# Antibody mutations at the AMT1 carrier domain

The target is the carrier domain of AM-toxin synthetase AMT1 from Alternaria alternata.

Target sequence: APDSVIARQLQGIWAQVLHVDPLAIGMDDSFFALGGDSIAAIRLVREARQTFSIGLTVADIFSFPSLGALAAIAKVIP

Starting antibody Fv, numbered sequentially along each chain: VH: EVQLVESGGGLVQPGGSLRLSCAASGFTVSNYEISWVRQAPGKGLEWVASIITKVGITDYADSVKGRFTISADTSKNTAYLQMNSLRAEDTAVYYCARLQFGIFAFDLWGQGTLVTVSS VL: DIQMTQSPSSLSASVGDRVTITCRASQDIDNYLAWYQQKPGKAPKLLIYSASNLQSGVPSRFSGSGSGTDFTLTISSLQPEDFATYYCQQLDYFPLTFGQGTKVEIK

Backbone model:
């Protein structure tokens, strides 16, 4: 289970966007293997920025599709 | 104008229960993380529990896991801490605090409510 | 769990002194570190967020520095109203642990 604050925030967004139980999302799970697509990725990017002030791009999600890898590169927007 | 107000503290016997409330005004709790932090008399600060209300994520300190439940009611703009199976070591002032996303810090605290667990 | 160790546990200083409080994390927490001030009978008040950013309304004599594992809160010229206990807190990983506190007494 994710234990970093950013990973928990992203886990929550993934659960909402993908309509899955957040407790079923682990650090090694792929956004796309859990049913994510380009539209879901756009929604993830928007929610991350609007609610959590996290700057991500759709390209980031494709390059770092696991929860843990995405959380590691995510940066808070000042 | 922007504030958090705790209520529900009091004297309770070991094994008892209490429900603390954290009422927010001047902002909407669904846009923040709400946490409970406690301070035993003469001691330091201890994080207890958090809720990211927008996405329903909760976390707990090991010392309270299985006994305490954090929740929020967005229609009342209020967070809660249900405390069950209380022990003497739970005696503390309980603060609720707001984490503003993006700054990673508790930028707003309530005044605290005292919980005393004693025979 | 990440342990946060503050030094010193207490200190006495004179008005006008430069006061330095350190906080050491048991593992790398990047810059996810906050400093709080707490006066007797009051709730904590945020001073510094993200290791080095001064919270709005906090006097400029307060500053924070550090990243990774070693962090410092500095009061450049101690004032009588700075008598308080100071806490660091890491917010990188759950549980969101605090340091044990540093009590600052005015001579």
């Amino acid at each position: 289970a994710p234990d970093s604050v950013i990973a928990r925030q992203l886990q929550g967004i993934w659960a909402q966007v993908l309509h899955v139980d957040p407790l079923a999302i682990g650090m090694d799970d792929s956004f796309f293997a859990l049913g994510g697509d380009s539209i879901a990725a756009i929604r993830l990017v928007r929610e991350a920025r609007q609610t959590f002030s996290i700057g991500l791009t759709v390209a980031d999600i494709f390059s770092f599709p696991s929860l843990g890898a995405l959380a590691a590169i995510a940066k808070v927007i000042p | 104008e922007v504030q958090l107000v705790e209520s529900g503290g009091g004297l309770v016997q070991p094994g008892g229960s209490l429900r603390l409330s954290c009422a927010a005004s001047g902002f909407t709790v669904s846009n923040y993380e709400i946490s409970w932090v406690r301070q035993a008399p003469g001691k330091g600060l201890e994080w207890v529990a958090s809720i990211i209300t927008k996405v329903g994520i909760t976390d707990y300190a090991d010392s309270v896991k299985g006994r305490f439940t954090i929740s929020a009611d967005t229609s009342k703009n209020t967070a809660y801490l249900q405390m069950n199976s209380l022990r003497a070591e739970d005696t503390a002032v309980y603060y609720c605090a707001r984490l503003q996303f993006g700054i990673f810090a508790f930028d707003l605290w309530g005044q605290g409510t005292l919980v005393t667990v004693s025979s | 769990d990440i342990q946060m160790t503050q030094s010193p546990s207490s200190l006495s200083a004179s008005v006008g002194d430069r006061v330095t409080i350190t906080c050491r994390a048991s593992q790398d927490i990047d810059n996810y570190l906050a400093w709080y001030q707490q006066k007797p009978g009051k709730a904590p008040k945020l001073l510094i967020y993200s290791a080095s950013n001064l919270q709005s309304g906090v006097p400029s004599r307060f500053s924070g520095s550090g990243s990774g594992t070693d962090f410092t809160l500095t009061i450049s010229s101690l004032q009588p109203e700075d008598f308080a206990t100071y806490y660091c807190q890491q917010l990188d990983y759950f549980p969101l642990t605090f340091g044990q506190g540093t009590k600052v007494e005015i001579k």

All structures and binding effects described here were computed, not measured.

## The loops facing target Arg8 and Phe52

The first mutant was VH Asp59→Gly / VL Phe94→Tyr / VL Leu96→Ile. On the target, the aspartate formed a salt bridge with Arg8, the phenylalanine lay against Val5 and Arg8 with a backbone hydrogen bond to Asp3, and the leucine grazed Val5. With these mutations applied, predicted binding was reduced. VL Tyr94 kept the old contacts and VL Ile96 made no lasting ones. Glycine could not pair with the arginine's charge, probably the main cost.

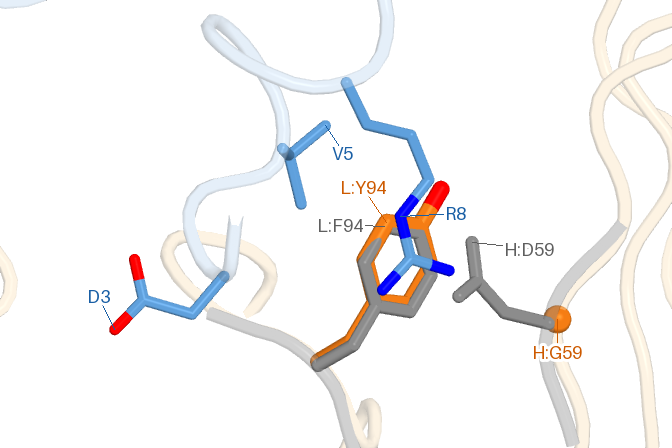
VL Phe94→Tyr / VH Asp59→Gly near target Asp3, Val5 and Arg8, with old side chains gray, new ones orange and target residues blue. The close-ups each come from a single predicted structure, whose polar contacts are dashed; the text counts only contacts that most of the models share.

In VH Val55→Ala / VH Gly102→Ser, the valine had rested on target Gly12, Gln16 and Phe52, while the glycine had skimmed target Phe52, Ser53 and Val76. The modelled interface was plausibly less stable. Both new residues made only glancing contacts. A helix glycine such as target Gly12 leaves room for a partner's side chain, and alanine was probably too small to fill it.

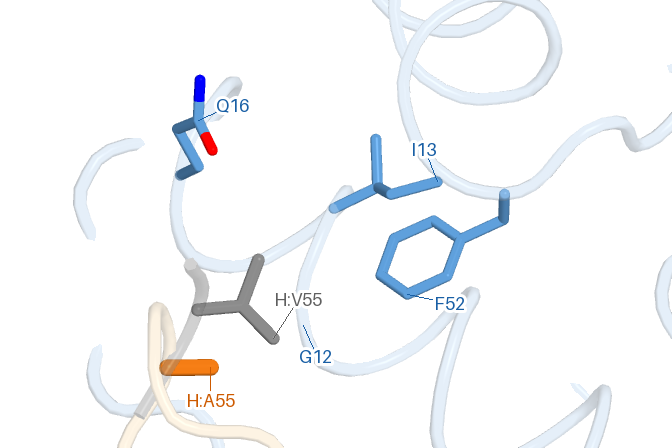
VH Val55→Ala beside target Gly12, Ile13, Gln16 and Phe52.

VH Lys54→Gln / VH Phe101→Ser / VH Gly102→Asn changed the same glycine, a lysine with a backbone hydrogen bond to target Gln16, and a ring lying on target Gln9, Thr51 and Phe52. Predicted affinity came out far behind the best design so far. No reliable binding geometry emerged, so removal of the ring was only a suspected cause.

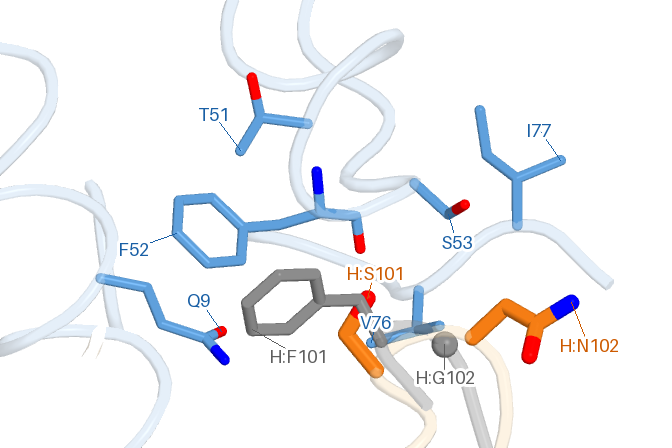
VH Phe101→Ser / VH Gly102→Asn near target Gln9, Thr51, Phe52 and Ser53.

VH Phe101→His / VL Tyr93→Met / VL Phe94→Glu replaced three aromatics: the ring on target Phe52, a tyrosine covering target Asp3 and Ser4, and the ring against target Val5 and Arg8. The computed consequence was greatly weakened binding. Again the complex could not be placed with confidence. Losing nonpolar surface and putting a carboxylate near target Asp3 may both have hurt.

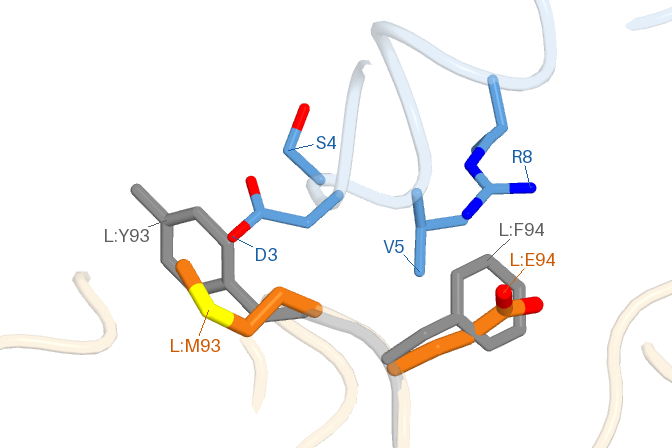
VL Phe94→Glu / VL Tyr93→Met laid onto the earlier design's pose, with target Asp3, Ser4, Val5 and Arg8.

## CDR-H3 and the light-chain edge

VH Gly102→Lys / VL Asp92→Ser changed the glycine near target Ser53 and an aspartate whose backbone bonded to that of target Val5. With this pair applied, binding was predicted to be enhanced, and the mutant became the best design so far. The serine kept the backbone bond, and the lysine only brushed the target. Elsewhere, VH Lys54 reached target Thr51, the VH Thr58 backbone bonded to target Arg8, and VL Tyr32 settled on target Ile6, while VH Ile57 and VH Phe101 lost some packing. The gain may have come from this rearrangement or from removing a negative charge near target Asp3.

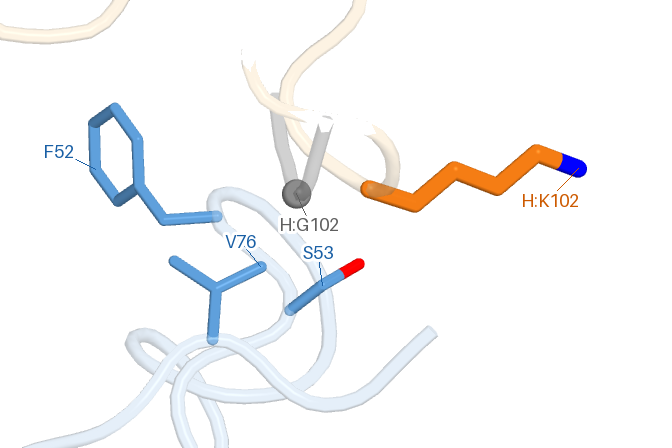
VH Gly102→Lys near target Phe52, Ser53 and Val76.

Before VH Ile52→Pro / VL Tyr32→Asp / VL Tyr93→Gly, the isoleucine touched target Phe52 and VL Tyr93 covered target Asp3 and Ser4. VL Tyr32 lay on target Ile6 and Val76 and hydrogen-bonded to the latter's backbone. The mutant's modelled interface was much less stable. Proline still met target Phe52, but the aspartate had no persistent contact and the glycine hardly any, suggesting that the tyrosines' broad rings mattered.

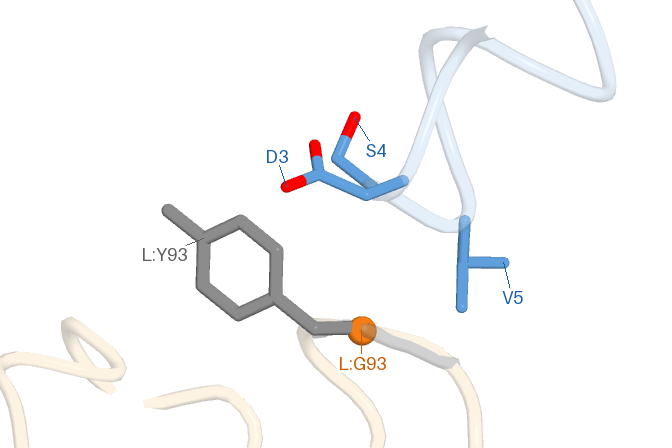
VL Tyr93→Gly beside target Asp3, Ser4 and Val5.

VH Ile57→Ala / VL Tyr93→Ala shortened the same tyrosine and an isoleucine lying on target Arg8 and Gly12. Computed affinity fell well behind the best design so far. VH Ala57 held only the arginine, VL Ala93 made faint contacts, and VH Val55 slipped off target Phe52. Methyl groups apparently covered too little surface.

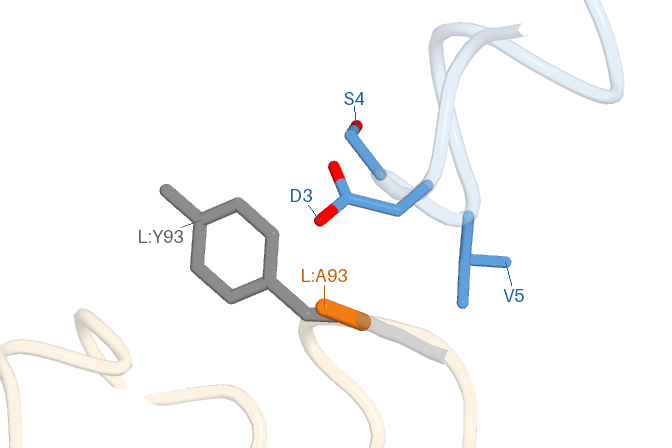
VL Tyr93→Ala beside target Asp3, Ser4 and Val5.

## CDR-H2 along the Gln9–Gln16 helix face

VH Ile52→Trp / VL Tyr32→Gln altered the isoleucine on target Phe52 and the tyrosine on target Ile6 and Val76. The predicted consequence was weakened binding. Tryptophan added contacts with target Gln9 and Gly12, but VH Lys54 lost target Gln16 and Thr51, and VH Val55 lost target Phe52. The large ring may have displaced its own loop, while the glutamine retained little of the tyrosine's contact.

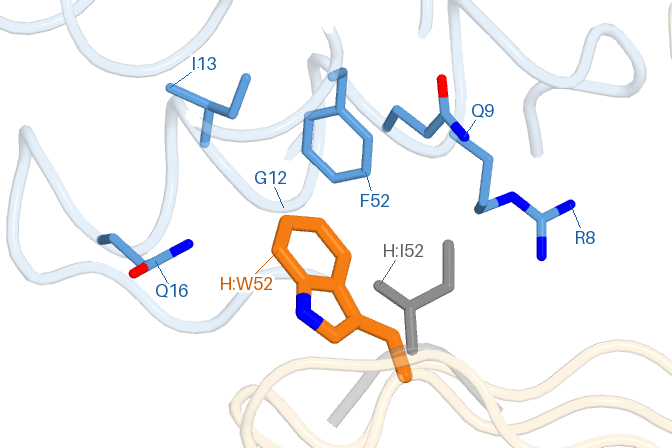
VH Ile52→Trp among target Gln9, Gly12, Ile13 and Phe52.

In VH Val55→Ile / VH Thr58→Ile, the valine had been sitting on target Gly12 and Phe52, and the threonine's backbone had bonded to target Arg8. With both isoleucines in place, modelled binding was enhanced, and they were carried forward. VH Ile58 kept the backbone bond, while VH Ile55 extended to target Gln9 and Ile13. Its extra carbon probably filled the space over the helix better, though the two mutations were not tested apart.

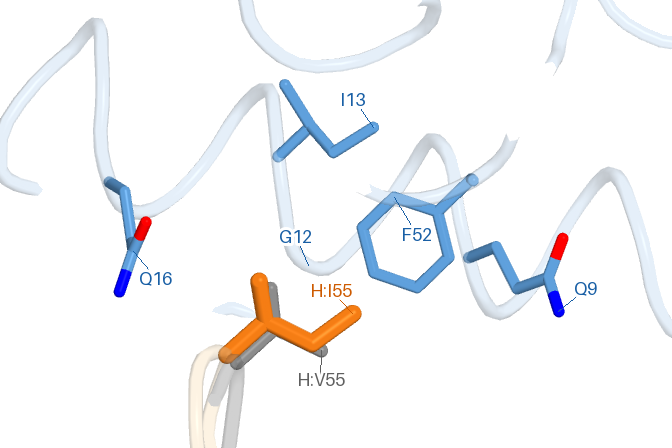
VH Val55→Ile against target Gln9, Gly12, Ile13 and Phe52.

VH Ile55→Val / VL Ser92→Tyr / VL Phe94→Tyr reversed one of those mutations and changed the residues whose backbones bonded to target Val5 and Asp3. The predicted interface was about as stable as before, and the mutant was not adopted. Valine exchanged target Gln9 for Gln16, and VL Tyr92 kept its backbone bond. VL Tyr94 lost the bond to target Asp3 and VL Tyr32 left target Val76, while VH Phe104 gained target Ile6. Gains and losses may have offset each other.

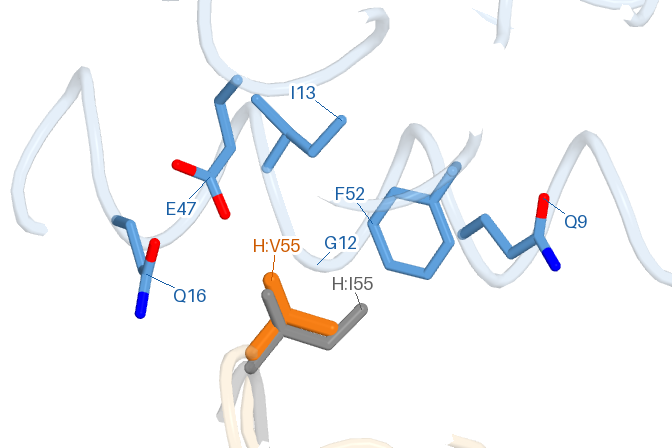
VH Ile55→Val near target Gln9, Gly12, Ile13, Gln16 and Phe52.

## The helix face and its charged borders

VH Ile52→His / VL Asp30→Gln changed the isoleucine on target Phe52 and an aspartate salt-bridged to target Lys75. Against the best design so far, predicted affinity came out far behind. Histidine still touched target Phe52, but glutamine made no stable contact and VL Tyr32 lost its hydrogen bond. VH Lys54 gained a salt bridge to target Glu47, apparently too little to offset the broken one and a more polar residue beside the target's ring.

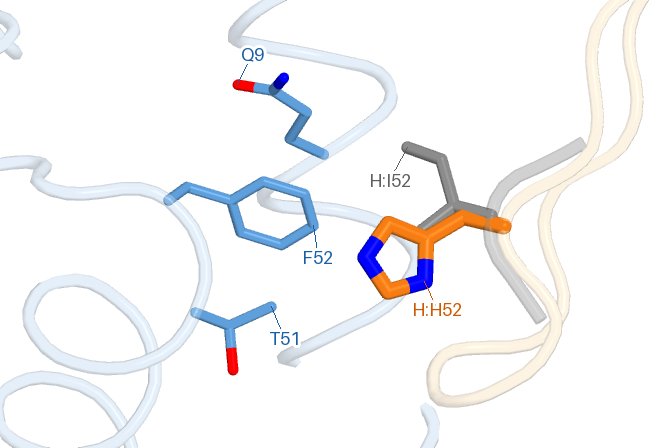
VH Ile52→His near target Gln9, Thr51 and Phe52.

In VH Ile55→Gln / VH Phe101→Ile, the isoleucine had spanned target Gln9, Gly12, Ile13 and Phe52, and the phenylalanine had lain on target Thr51 and Phe52. The modelled consequence was much weaker binding. VH Ile101 kept both partners, whereas VH Gln55 held only target Gly12 and Phe52, and its neighbours VH Lys54 and VH Ile57 lost contacts. An amide was probably ill suited to this largely nonpolar patch.

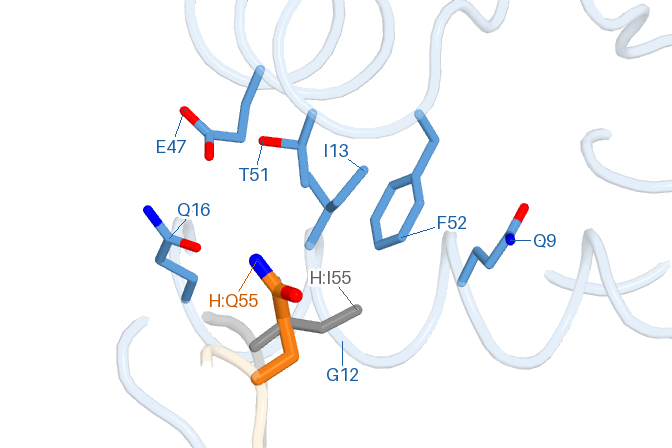
VH Ile55→Gln near target Gln9, Gly12, Ile13 and Phe52.

VH Ile57→Tyr / VH Asp59→Trp replaced the isoleucine on target Arg8 and Gly12 and the aspartate paired with that arginine. With these rings introduced, computed binding was reduced. Tyrosine added a hydrogen bond to target Gln11 and contact with target Pro22, and tryptophan lay against the arginine. However, both the salt bridge and the VH Ile58 backbone bond disappeared, suggesting that extra packing could not replace polar partners for target Arg8.

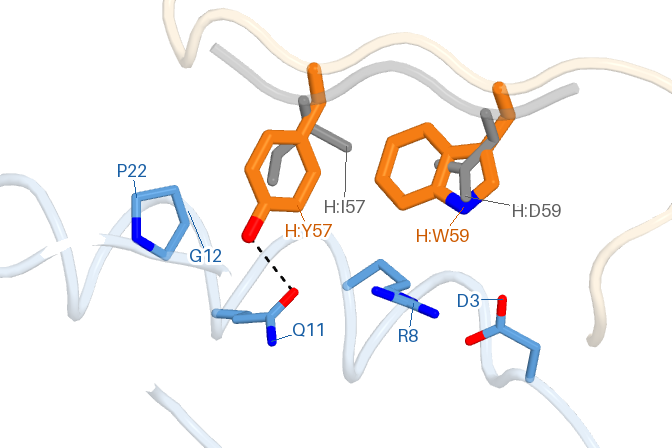
VH Ile57→Tyr / VH Asp59→Trp around target Arg8, Gln11, Gly12 and Pro22.

Of the residues changed in VH Ser30→Tyr / VH Lys54→Arg / VH Gly56→Ser, only the lysine had steadily engaged the target, touching Thr51 and bonding to Gln16 through its backbone. The modelled interface was plausibly more stable, making this the best design so far. Arginine kept those contacts and added a salt bridge to target Glu47 and a hydrogen bond to target Thr51. Its guanidinium group, able to serve several partners at once, was the likeliest source of the gain, since VH Ser56 only grazed target Pro22 and VH Tyr30 made no lasting contact.

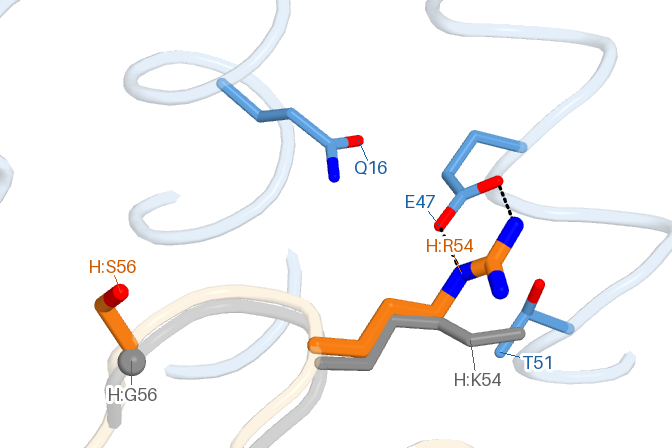
VH Lys54→Arg / VH Gly56→Ser near target Gln16, Glu47 and Thr51.

VH Ile55→Leu / VH Ile57→Pro / VL Asp30→Pro changed both isoleucines over target Gly12 and the aspartate paired with target Lys75. Predicted affinity trailed the best design so far by a wide margin. Leucine and VH Pro57 still lay on the helix, but the salt bridge to target Lys75 was gone, as were the backbone bonds of VH Arg54 and VH Ile58. Proline restricts backbone shape and may have distorted CDR-H2, so leucine's own effect remained unclear.

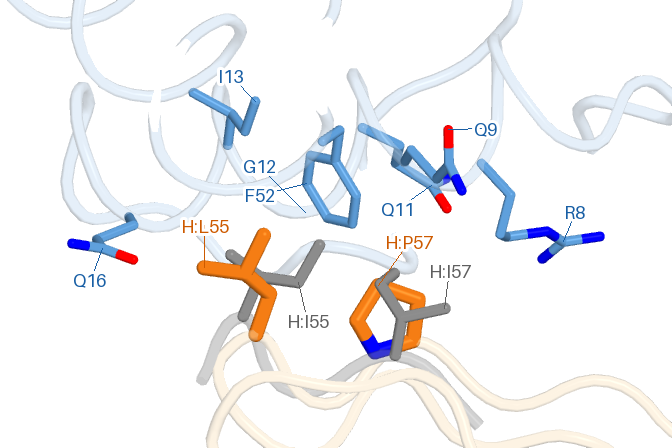
VH Ile55→Leu / VH Ile57→Pro along target Arg8, Gly12, Ile13 and Phe52.

## Around target Phe52, Val76 and Glu47

VH Phe101→Gln / VL Tyr32→Asn put amides in place of the ring on target Phe52 and the tyrosine on target Ile6 and Val76. The expected consequence was weakened binding. Glutamine stayed on target Phe52 and hydrogen-bonded to its backbone and to target Gln9, but asparagine made no persistent contact. The new bonds probably did not repay the loss of two aromatic surfaces.

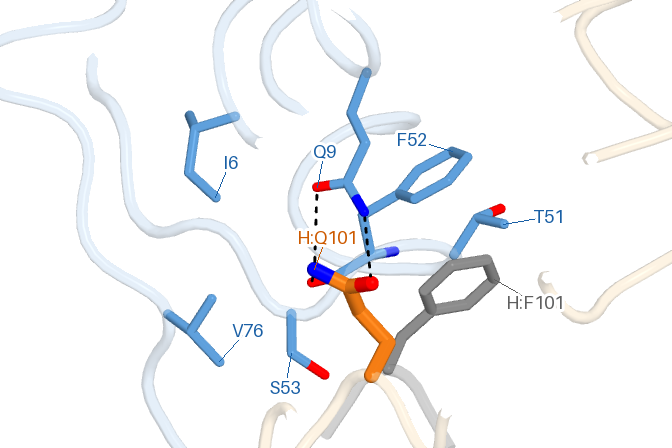
VH Phe101→Gln near target Gln9, Thr51 and Phe52.

VH Arg54→Glu / VH Ile55→Thr / VL Phe94→Trp changed the arginine bonded to target Glu47 and Thr51, the isoleucine over target Gly12, and the ring on target Val5 and Arg8. With these mutations applied, predicted binding was sharply reduced. Tryptophan kept the old contacts, but threonine touched only target Phe52, and glutamate placed a negative charge beside target Glu47. Repulsion and lost packing probably acted together.

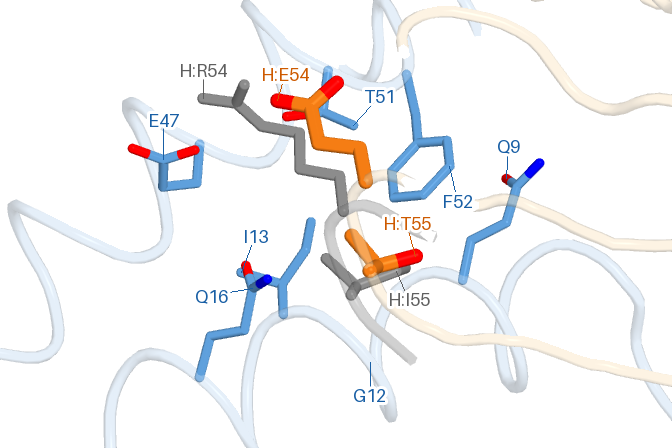
VH Ile55→Thr / VH Arg54→Glu near target Gly12, Gln16, Glu47, Thr51 and Phe52.

## What the target wants from a binder

The best design overall carried VH Ser30→Tyr / VH Lys54→Arg / VH Val55→Ile / VH Gly56→Ser / VH Thr58→Ile / VH Gly102→Lys / VL Asp92→Ser. It was predicted to bind far better than the starting antibody, with a confidently modelled interface.

Final sequence: VH: EVQLVESGGGLVQPGGSLRLSCAASGFTVYNYEISWVRQAPGKGLEWVASIITRISIIDYADSVKGRFTISADTSKNTAYLQMNSLRAEDTAVYYCARLQFKIFAFDLWGQGTLVTVSS VL: DIQMTQSPSSLSASVGDRVTITCRASQDIDNYLAWYQQKPGKAPKLLIYSASNLQSGVPSRFSGSGSGTDFTLTISSLQPEDFATYYCQQLSYFPLTFGQGTKVEIK

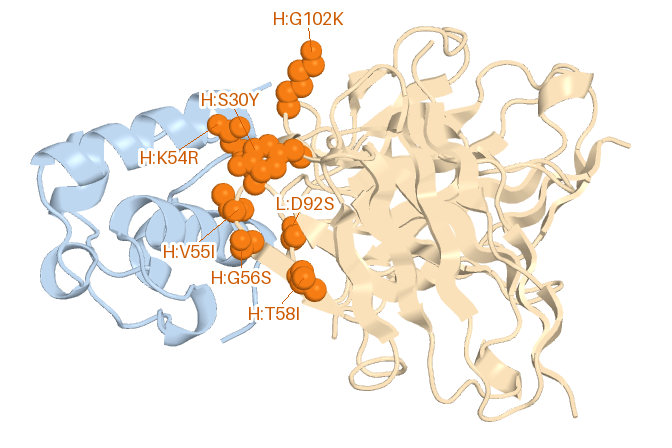
The whole final complex, with the target pale blue, the binder pale orange and side chains that differ from the start as orange spheres.

The predictions favored a nonpolar centre on the target's Gln9, Gly12, Ile13 and Phe52, covered by branched aliphatic side chains at VH 52, 55 and 57 and phenylalanine at VH 101. Isoleucine suited VH 55, with valine tolerated in one combination. Around this centre they favored complementary charges: VH Arg54 for target Glu47, VH Asp59 for target Arg8, and VL Asp30 for target Lys75.

The preferred design also kept aromatics along the edge, with VL Tyr32 on target Ile6 and Val76, VL Tyr93 and VL Phe94 over the target's N-terminal residues, and VH Phe104 (never varied) on target Val5 and Val76. VH 58 and VL 92 bonded through their backbones and accepted different side chains.

Because every mutant combined mutations, the role of any one position remains an inference. Even so, the predictions argued against small or polar residues at VH 55, replacing the aromatics at VH 101, VL 32 or VL 93, prolines in CDR-H2, and removing or reversing the paired charges, even when a mutation made new contacts of its own.